# Nanobody binding to an Lrp/AsnC ligand binding domain

The target was an Lrp/AsnC ligand binding domain-containing protein from Phyllobacteriaceae, and the sequence used may represent one domain of it. The binder was a 114-residue nanobody (VHH).

Target sequence: MKPVFVQLRCQPGKTYEVADALYKREIASELYSTSGDYDLLLKVYIEDGVDVGKFINDNVANIPGIVRSLTTLTFRAF

Starting nanobody: QVQLVESGGGLVQAEGSLRLSCLVSGDVSFTDNVGWYRQAPGKQREFVARILILNRAKYADSVRGRFTISKDNSKKTLYLQMGSLQPEDTAVYYCRLDDYDSYWGQGTQVTVSS

A model of the two together, with the target as the first chain:
């Protein structure tokens, strides 16, 4: 499995609620609060053959309090 | 060379307990993508458990509440504590590490007698 990274912008005051929801969904391998244009950086492993876009929509993007997201696929570590 | 070596399997009576270990060695990061799979005779290999953030884990529904996955980063060792074992848990148990490549151990046999 290759890791997928998701940056999340949250509504003001909602970042901890979103983080808690991600914990409870049992998907987060890593989760960080971040500065800049996004509030959270999420790392997930997605099983081979699973539609990444659908997985993110069903398990991440539907959490109340998320304004927008950016999904980054990865191909290799250096 | 990357090597994963499972141990702790054996024969146990139903309702018994076992603890599996997987020692990881070689030039690979032992971090956040390690887990356990199993294969019963005549069946496909199936997911058992995977490490998640902050001492959380993902479990297959069939083992949730009975099995506990953990790791020790300093020893590069992954554990599976198996409780309330049933004959249906009889399988070869494999540890797996994903670091863009997938690495598998050779497996350890767990046999649960009724």
């Amino acid at each position: 499995m290759k890791p997928v990274f998701v940056q999340l912008r949250c509504q003001p005051g909602k970042t901890y609620e979103v983080a808690d929801a991600l914990y409870k969904r049992e998907i987060a391998s890593e989760l960080y609060s971040t500065s800049g244009d996004y509030d959270l950086l999420l790392k997930v492993y997605i099983e081979d053959g699973v539609d990444v876009g659908k997985f993110i929509n069903d398990n991440v993007a539907n959490i109340p309090g998320i304004v927008r997201s950016l999904t980054t696929l990865t191909f290799r570590a250096f | 060379q990357v090597q994963l070596v499972e141990s702790g399997g054996g024969l146990v009576q139903a309702e018994g307990s076992l603890r599996l270990s997987c020692l990881v060695s070689g030039d690979v990061s032992f971090t956040d993508n390690v887990g356990w799979y199993r294969q019963a005779p005549g069946k496909q290999r199936e997911f058992v458990a995977r490490i998640l953030i902050l001492n959380r884990a993902k479990y297959a529904d069939s083992v949730r509440g009975r099995f506990t996955i953990s790791k020790d980063n300093s020893k590069k060792t992954l554990y599976l504590q198996m409780g309330s074992l049933q004959p249906e848990d009889t399988a070869v148990y494999y540890c797996r590490l994903d670091d863009y490549d997938s690495y598998w151990g050779q497996g350890t046999q767990v046999t649960v007698s009724s």

The site took in the target's helical residues A19 and Y23, the loop from E26 to A28, and strand residues S29 to L31 and K43. It also included loop residues Y45, E47 and D48, and segments near both chain ends, M1 to P3 and T74 to A77.

All structures and binding effects described here were computed, and none was measured in a laboratory. Each variant was made from the template, meaning the best design up to that point, and compared with it. Nanobody positions are numbered sequentially along the chain, not by an antibody scheme.

## Positions across the CDR loops

The Y100->E variant, mutated in CDR3, was predicted to bind more weakly than the template, which was the starting nanobody. An aromatic ring gave way to a negative charge. Neither design could be placed on the target with confidence, so no particular contact could account for the difference.

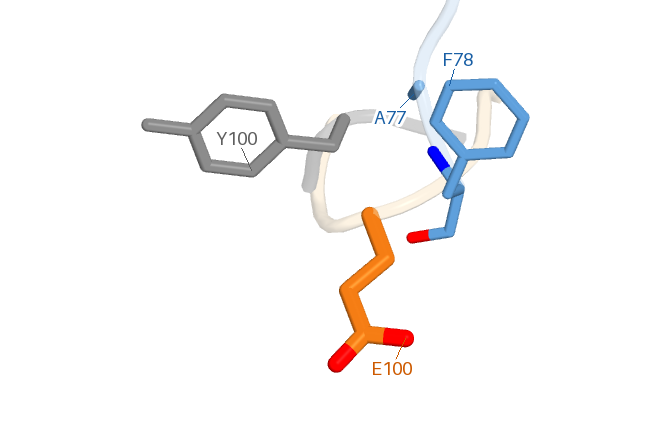
Y100->E near target A77 and F78, with the old binder laid onto the new pose, the old side chain in gray, the new one in orange and target residues in blue. The close-ups each come from a single predicted structure, whose polar contacts are dashed; the text follows the consensus of the predictions, so the two can differ.

L52->P + I53->W, applied to CDR2, yielded a looser predicted binder. Proline restricts the backbone and tryptophan adds considerable bulk, but the binding mode stayed uncertain and their effects could not be separated.

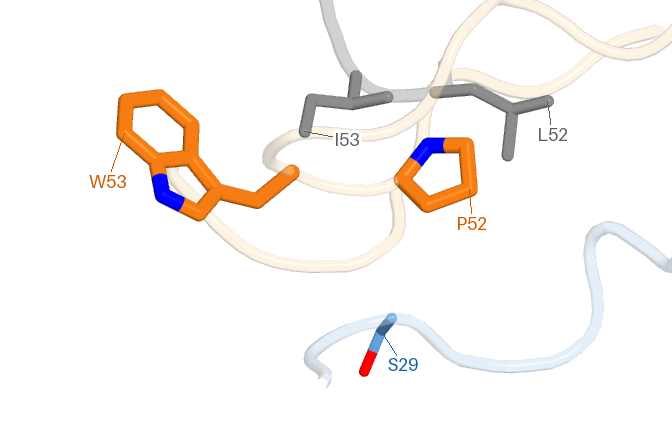
L52->P + I53->W near target S29, with the old binder laid onto the new pose.

The nanobody bearing L52->N was expected to engage the target less tightly than the template did. A polar amide replaced a hydrophobic CDR2 side chain, again without a reliable model of the complex to interpret.

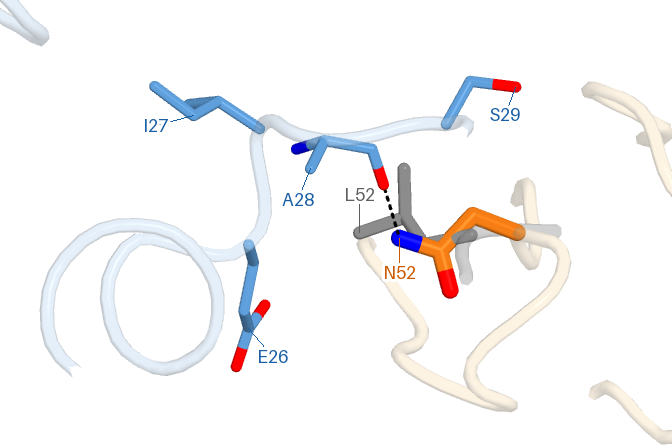
L52->N with target E26, I27, A28 and S29.

The N33->V form gripped the target less tightly in the predictions. This CDR1 mutation ran the other way, from polar to hydrophobic, and it too left the nanobody's placement unresolved.

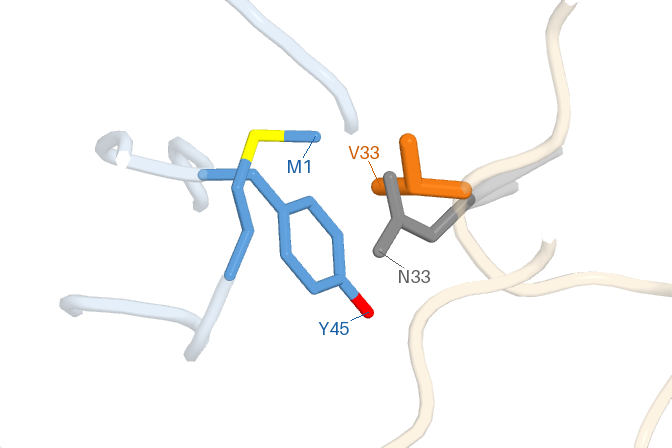
N33->V with target M1 and Y45.

S102->F was predicted to leave the nanobody less able to bind. It exchanged a small hydroxyl side chain in CDR3 for a large ring, and there were no dependable contacts to explain the result.

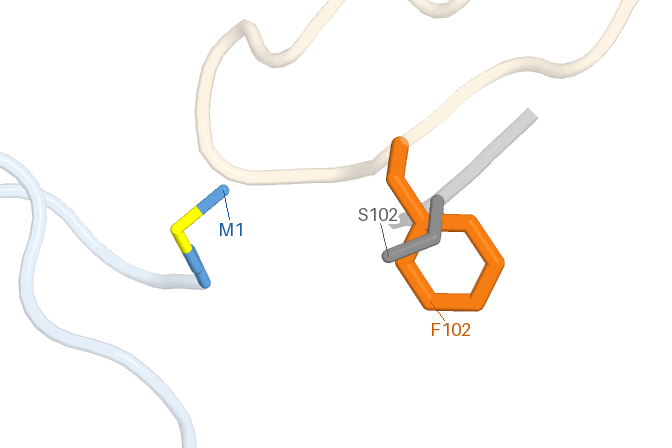
S102->F with target M1.

Against the template, R96->Q + Y100->E was computed to bind more weakly. Both mutations made CDR3 more negative, one by removing a cation and the other by adding an acid. No trustworthy binding mode emerged, and the starting nanobody remained the template.

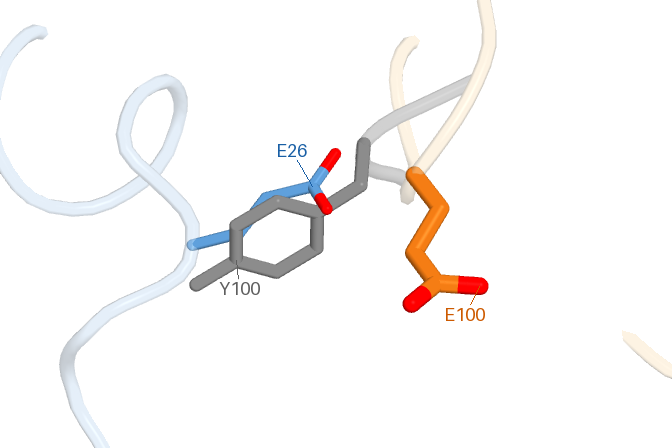
The Y100->E mutation of this pair near target E26, with the old binder laid onto the new pose.

## CDR2 positions 53 and 54

I53->Y yielded a tighter predicted binder and became the template. Whereas the isoleucine design had no settled position, Y53 lay against target Y23, A28, S29, E30 and L31, and its backbone hydrogen bonded to the backbone of A28. The broad ring probably helped by spanning the surface between the target's helix and strand, which a shorter, branched isoleucine would cover less well.

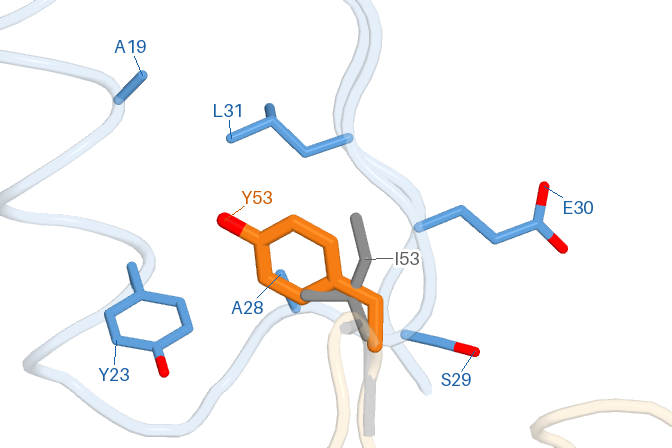
I53->Y with target A19, Y23, A28, S29, E30 and L31.

The nanobody bearing L54->R engaged the target more tightly in the predictions and was carried forward. L54 had rested against target Y23. R54 kept that contact and added a hydrogen bond from its own backbone to Y23, while nearby binder R56 gained one to the backbone of target K24. Arginine's long side chain can lie along an aromatic ring, but the new bonds suggested that better seating of the whole loop also contributed.

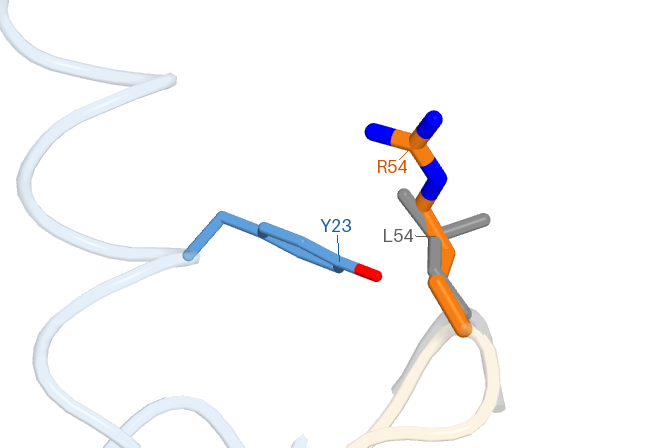
L54->R with target Y23.

## CDR1, CDR2 and CDR3 contacts

The D32->N + N33->K form, mutated in CDR1, was predicted to grip the target far less tightly. Binder D32 had sat close to the like charge of target E30, and N32 removed that pairing while only grazing target Y45. K33 lay against Y45, as N33 had. Elsewhere, binder Y53 lost contact with target S29, and binder D98 with Y45. Any relief of repulsion was apparently outweighed, although neither mutation could be blamed individually.

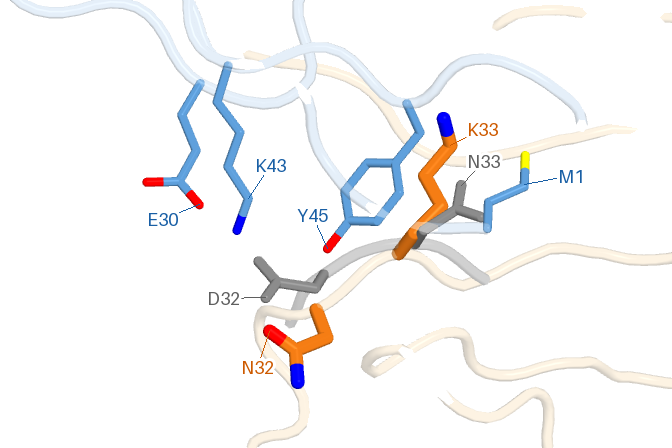
D32->N + N33->K with target M1, E30, K43 and Y45.

R54->T was expected to leave the nanobody much less able to bind. R54 had supplied packing and a backbone hydrogen bond at target Y23, and with threonine the complex could no longer be modelled confidently. Leucine and arginine had both reached Y23, so threonine may have been too short, or its branching next to the backbone may have distorted CDR2.

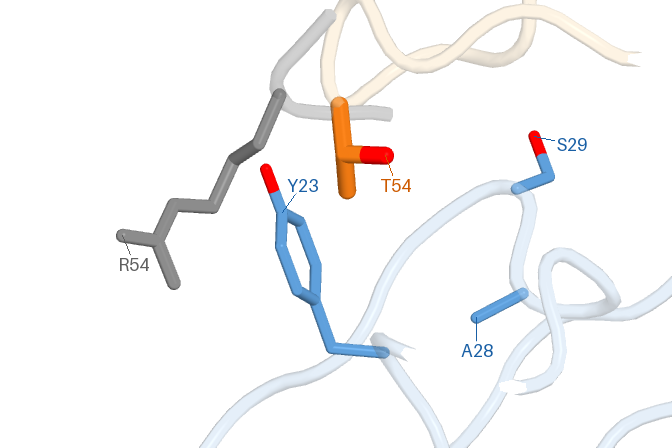
R54->T with target Y23, A28 and S29.

Compared with the template, the D98->N variant bound more weakly in the predictions. In CDR3, D98 had hydrogen bonded to the backbone of target M1 and touched both M1 and Y45. N98 retained only the packing against M1. The two side chains are nearly the same size, which pointed to the carboxylate as the better partner for the target's N-terminal backbone.

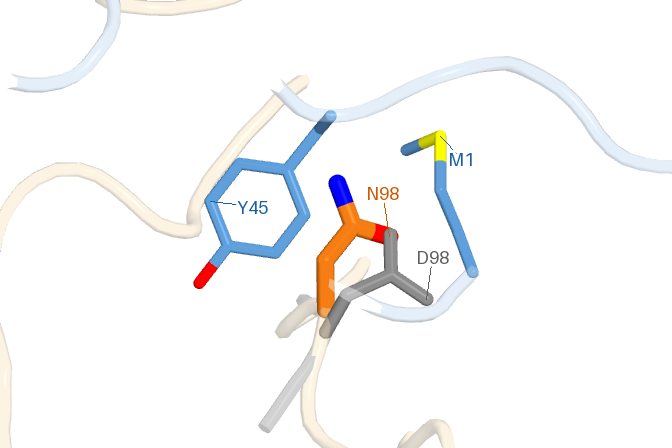
D98->N with target M1 and Y45.

L52->I + Y53->F, applied to CDR2, yielded a far looser predicted binder. L52 had covered target E26, I27 and A28, beside the Y53 patch, and the variant had no reliable placement at all. Both mutations were chemically conservative, one moving a branch point and the other deleting a hydroxyl. The result suggested a closely fitted surface but did not show which change disturbed it.

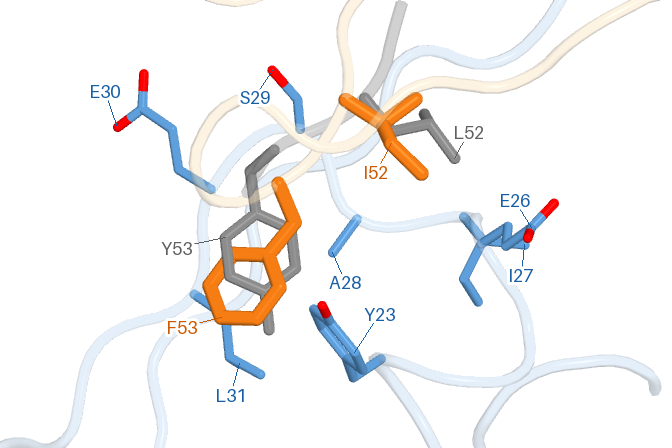
L52->I + Y53->F with target Y23 and E26 through L31.

The nanobody bearing R96->Y was computed to engage the target much less tightly than the template did. R96, in CDR3, had formed a salt bridge with target D48, whereas Y96 made no lasting contact. Binder D99 gained a hydrogen bond to target Y45, but binder Y37 lost its bond to E47, L52 its packing on I27, and R56 its bond to the K24 backbone. Such scattered losses suggested that the salt bridge helped to orient the whole nanobody.

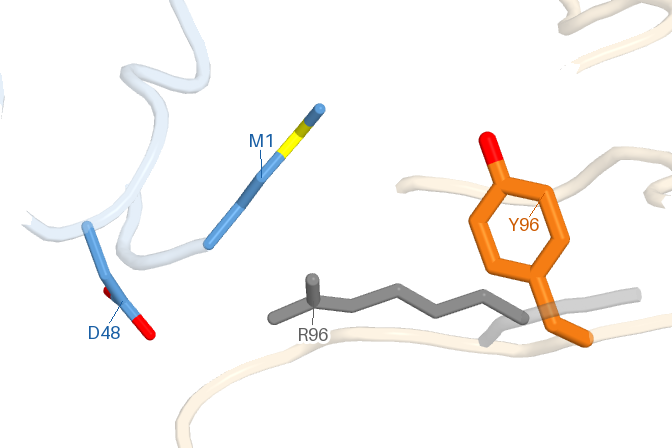
R96->Y with target M1 and D48.

## CDR2 positions 50, 53 and 56

The R56->L form gripped the target less tightly in the predictions. R56 had hydrogen bonded to the backbones of target Y23 and K24, packed against Y23 and E26, and formed a salt bridge with E26. L56 kept only the Y23 packing. Its CDR2 neighbours also lost contacts: L52 with target I27, Y53 with S29, and R54 its packing on Y23. A side chain unable to hydrogen bond seemed poorly suited to the exposed backbone at this end of the helix.

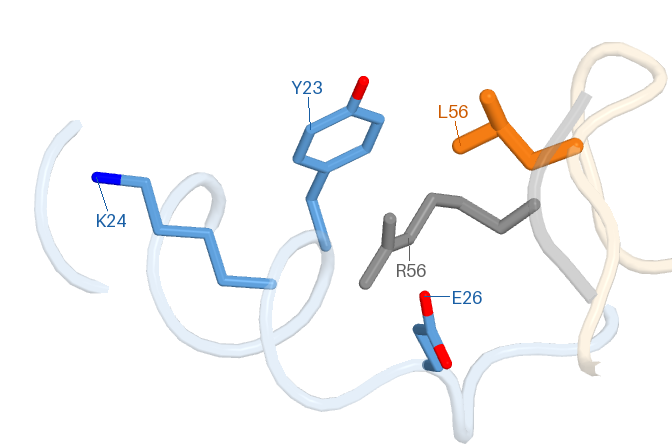
R56->L with target Y23, K24 and E26.

R50->K + R56->N was predicted to leave the nanobody far better able to bind, and this variant became the template. R50 had formed a salt bridge with target E47, while K50 instead hydrogen bonded to the backbone of Y45. N56 gave up the contacts with target K24 and E26 but kept the packing on Y23 and the hydrogen bond to its backbone, a bond leucine could not make.

The listed contacts did not readily explain so large a gain, since salt bridges were lost at both positions. The shorter side chains may have let the surfaces fit together better, but neither mutation was tested alone.

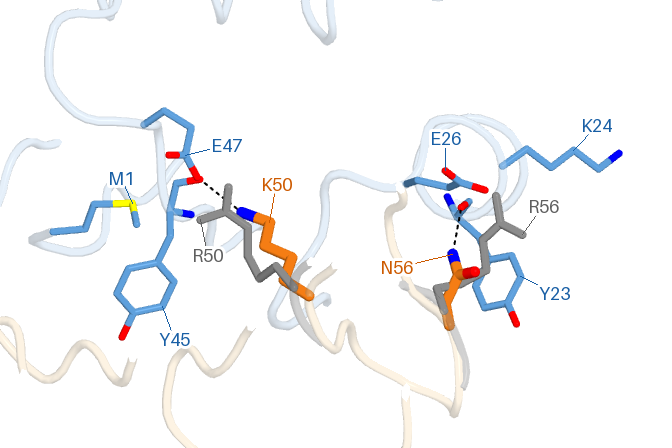
R50->K + R56->N with target M1, Y23, K24, E26, Y45 and E47.

Set against that template, Y53->K was computed to bind far more weakly. K53 touched target E30 and hydrogen bonded to Y32, but it lacked the rest of the tyrosine's packing and the backbone bond to A28. Binder L52 also came away from target I27 and A28, and R54 lost its backbone bond to Y23. A cation beside E30 was evidently a poor substitute for a ring that filled the patch.

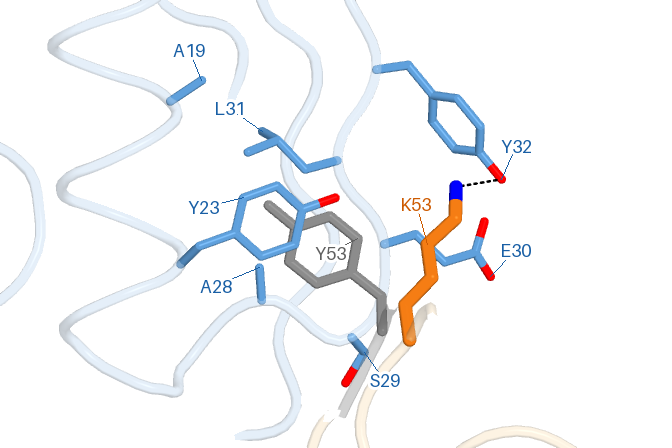
Y53->K with target A19, Y23 and A28 through Y32.

Y53->S yielded a much looser predicted binder. S53 preserved the backbone bond to target A28 and added another hydrogen bond to that backbone, but its packing shrank to E30 alone. In CDR3, D99 gained packing and a hydrogen bond at target Y45, and Y100 formed a backbone bond with M1. Meanwhile, the links from binder Y37 to E47, L52 to I27 and the R54 backbone to Y23 disappeared. The added polar contacts apparently could not replace the surface that the ring had buried.

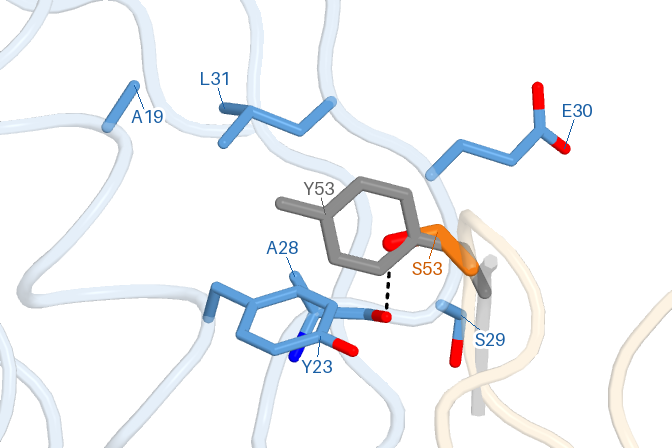
Y53->S with target A19, Y23 and A28 through L31.

## The whole interface

The best design carried R50->K + I53->Y + L54->R + R56->N, all in CDR2. It was predicted to bind far better than the starting nanobody, and its interface was modelled with confidence.

Final nanobody: QVQLVESGGGLVQAEGSLRLSCLVSGDVSFTDNVGWYRQAPGKQREFVAKILYRNNAKYADSVRGRFTISKDNSKKTLYLQMGSLQPEDTAVYYCRLDDYDSYWGQGTQVTVSS

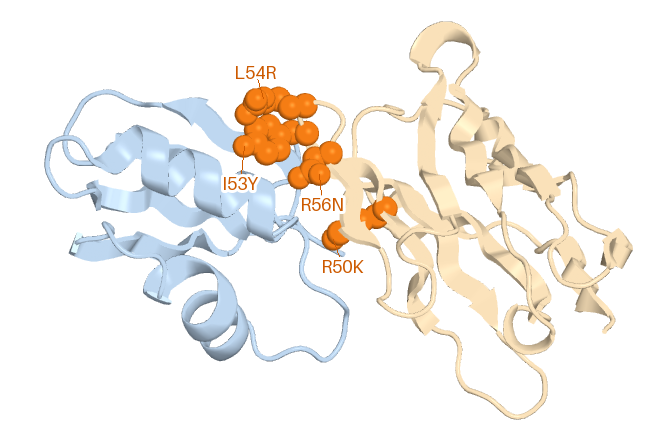
The final complex, with the target in pale blue, the nanobody in pale orange and the side chains that differ from the start as orange spheres.

The predictions favored a CDR2 fitted closely to target Y23 and the stretch from E26 to L31. They preferred tyrosine at binder position 53, flanked by leucine at 52 and arginine at 54. Position 56 appeared to need a hydrogen bond donor for the Y23 backbone. The best combination paired asparagine there with lysine at 50, which reached the backbone of target Y45.

Elsewhere, the models favored arginine at binder position 96 opposite target D48, and aspartate at 98 beside M1. Other contacts in the final model were less directly tested. Binder Y100 lay against target K2, P3 and T74 to A77 and hydrogen bonded to T74, S102 bonded to the M1 backbone, and N33 rested on Y45. From the framework, Y37 hydrogen bonded to target E47 and R64 formed a salt bridge with E26.

The predictions argued against small or charged replacements for binder Y53, threonine at 54, leucine at 56, and loss of the charge at 96 or 98. They also disfavored the paired mutations at 32 and 33, and even the conservative pair at 52 and 53. Overall, they favored keeping the tyrosine-centred packing intact, with polar side chains around it that could reach the target's backbone and acidic residues.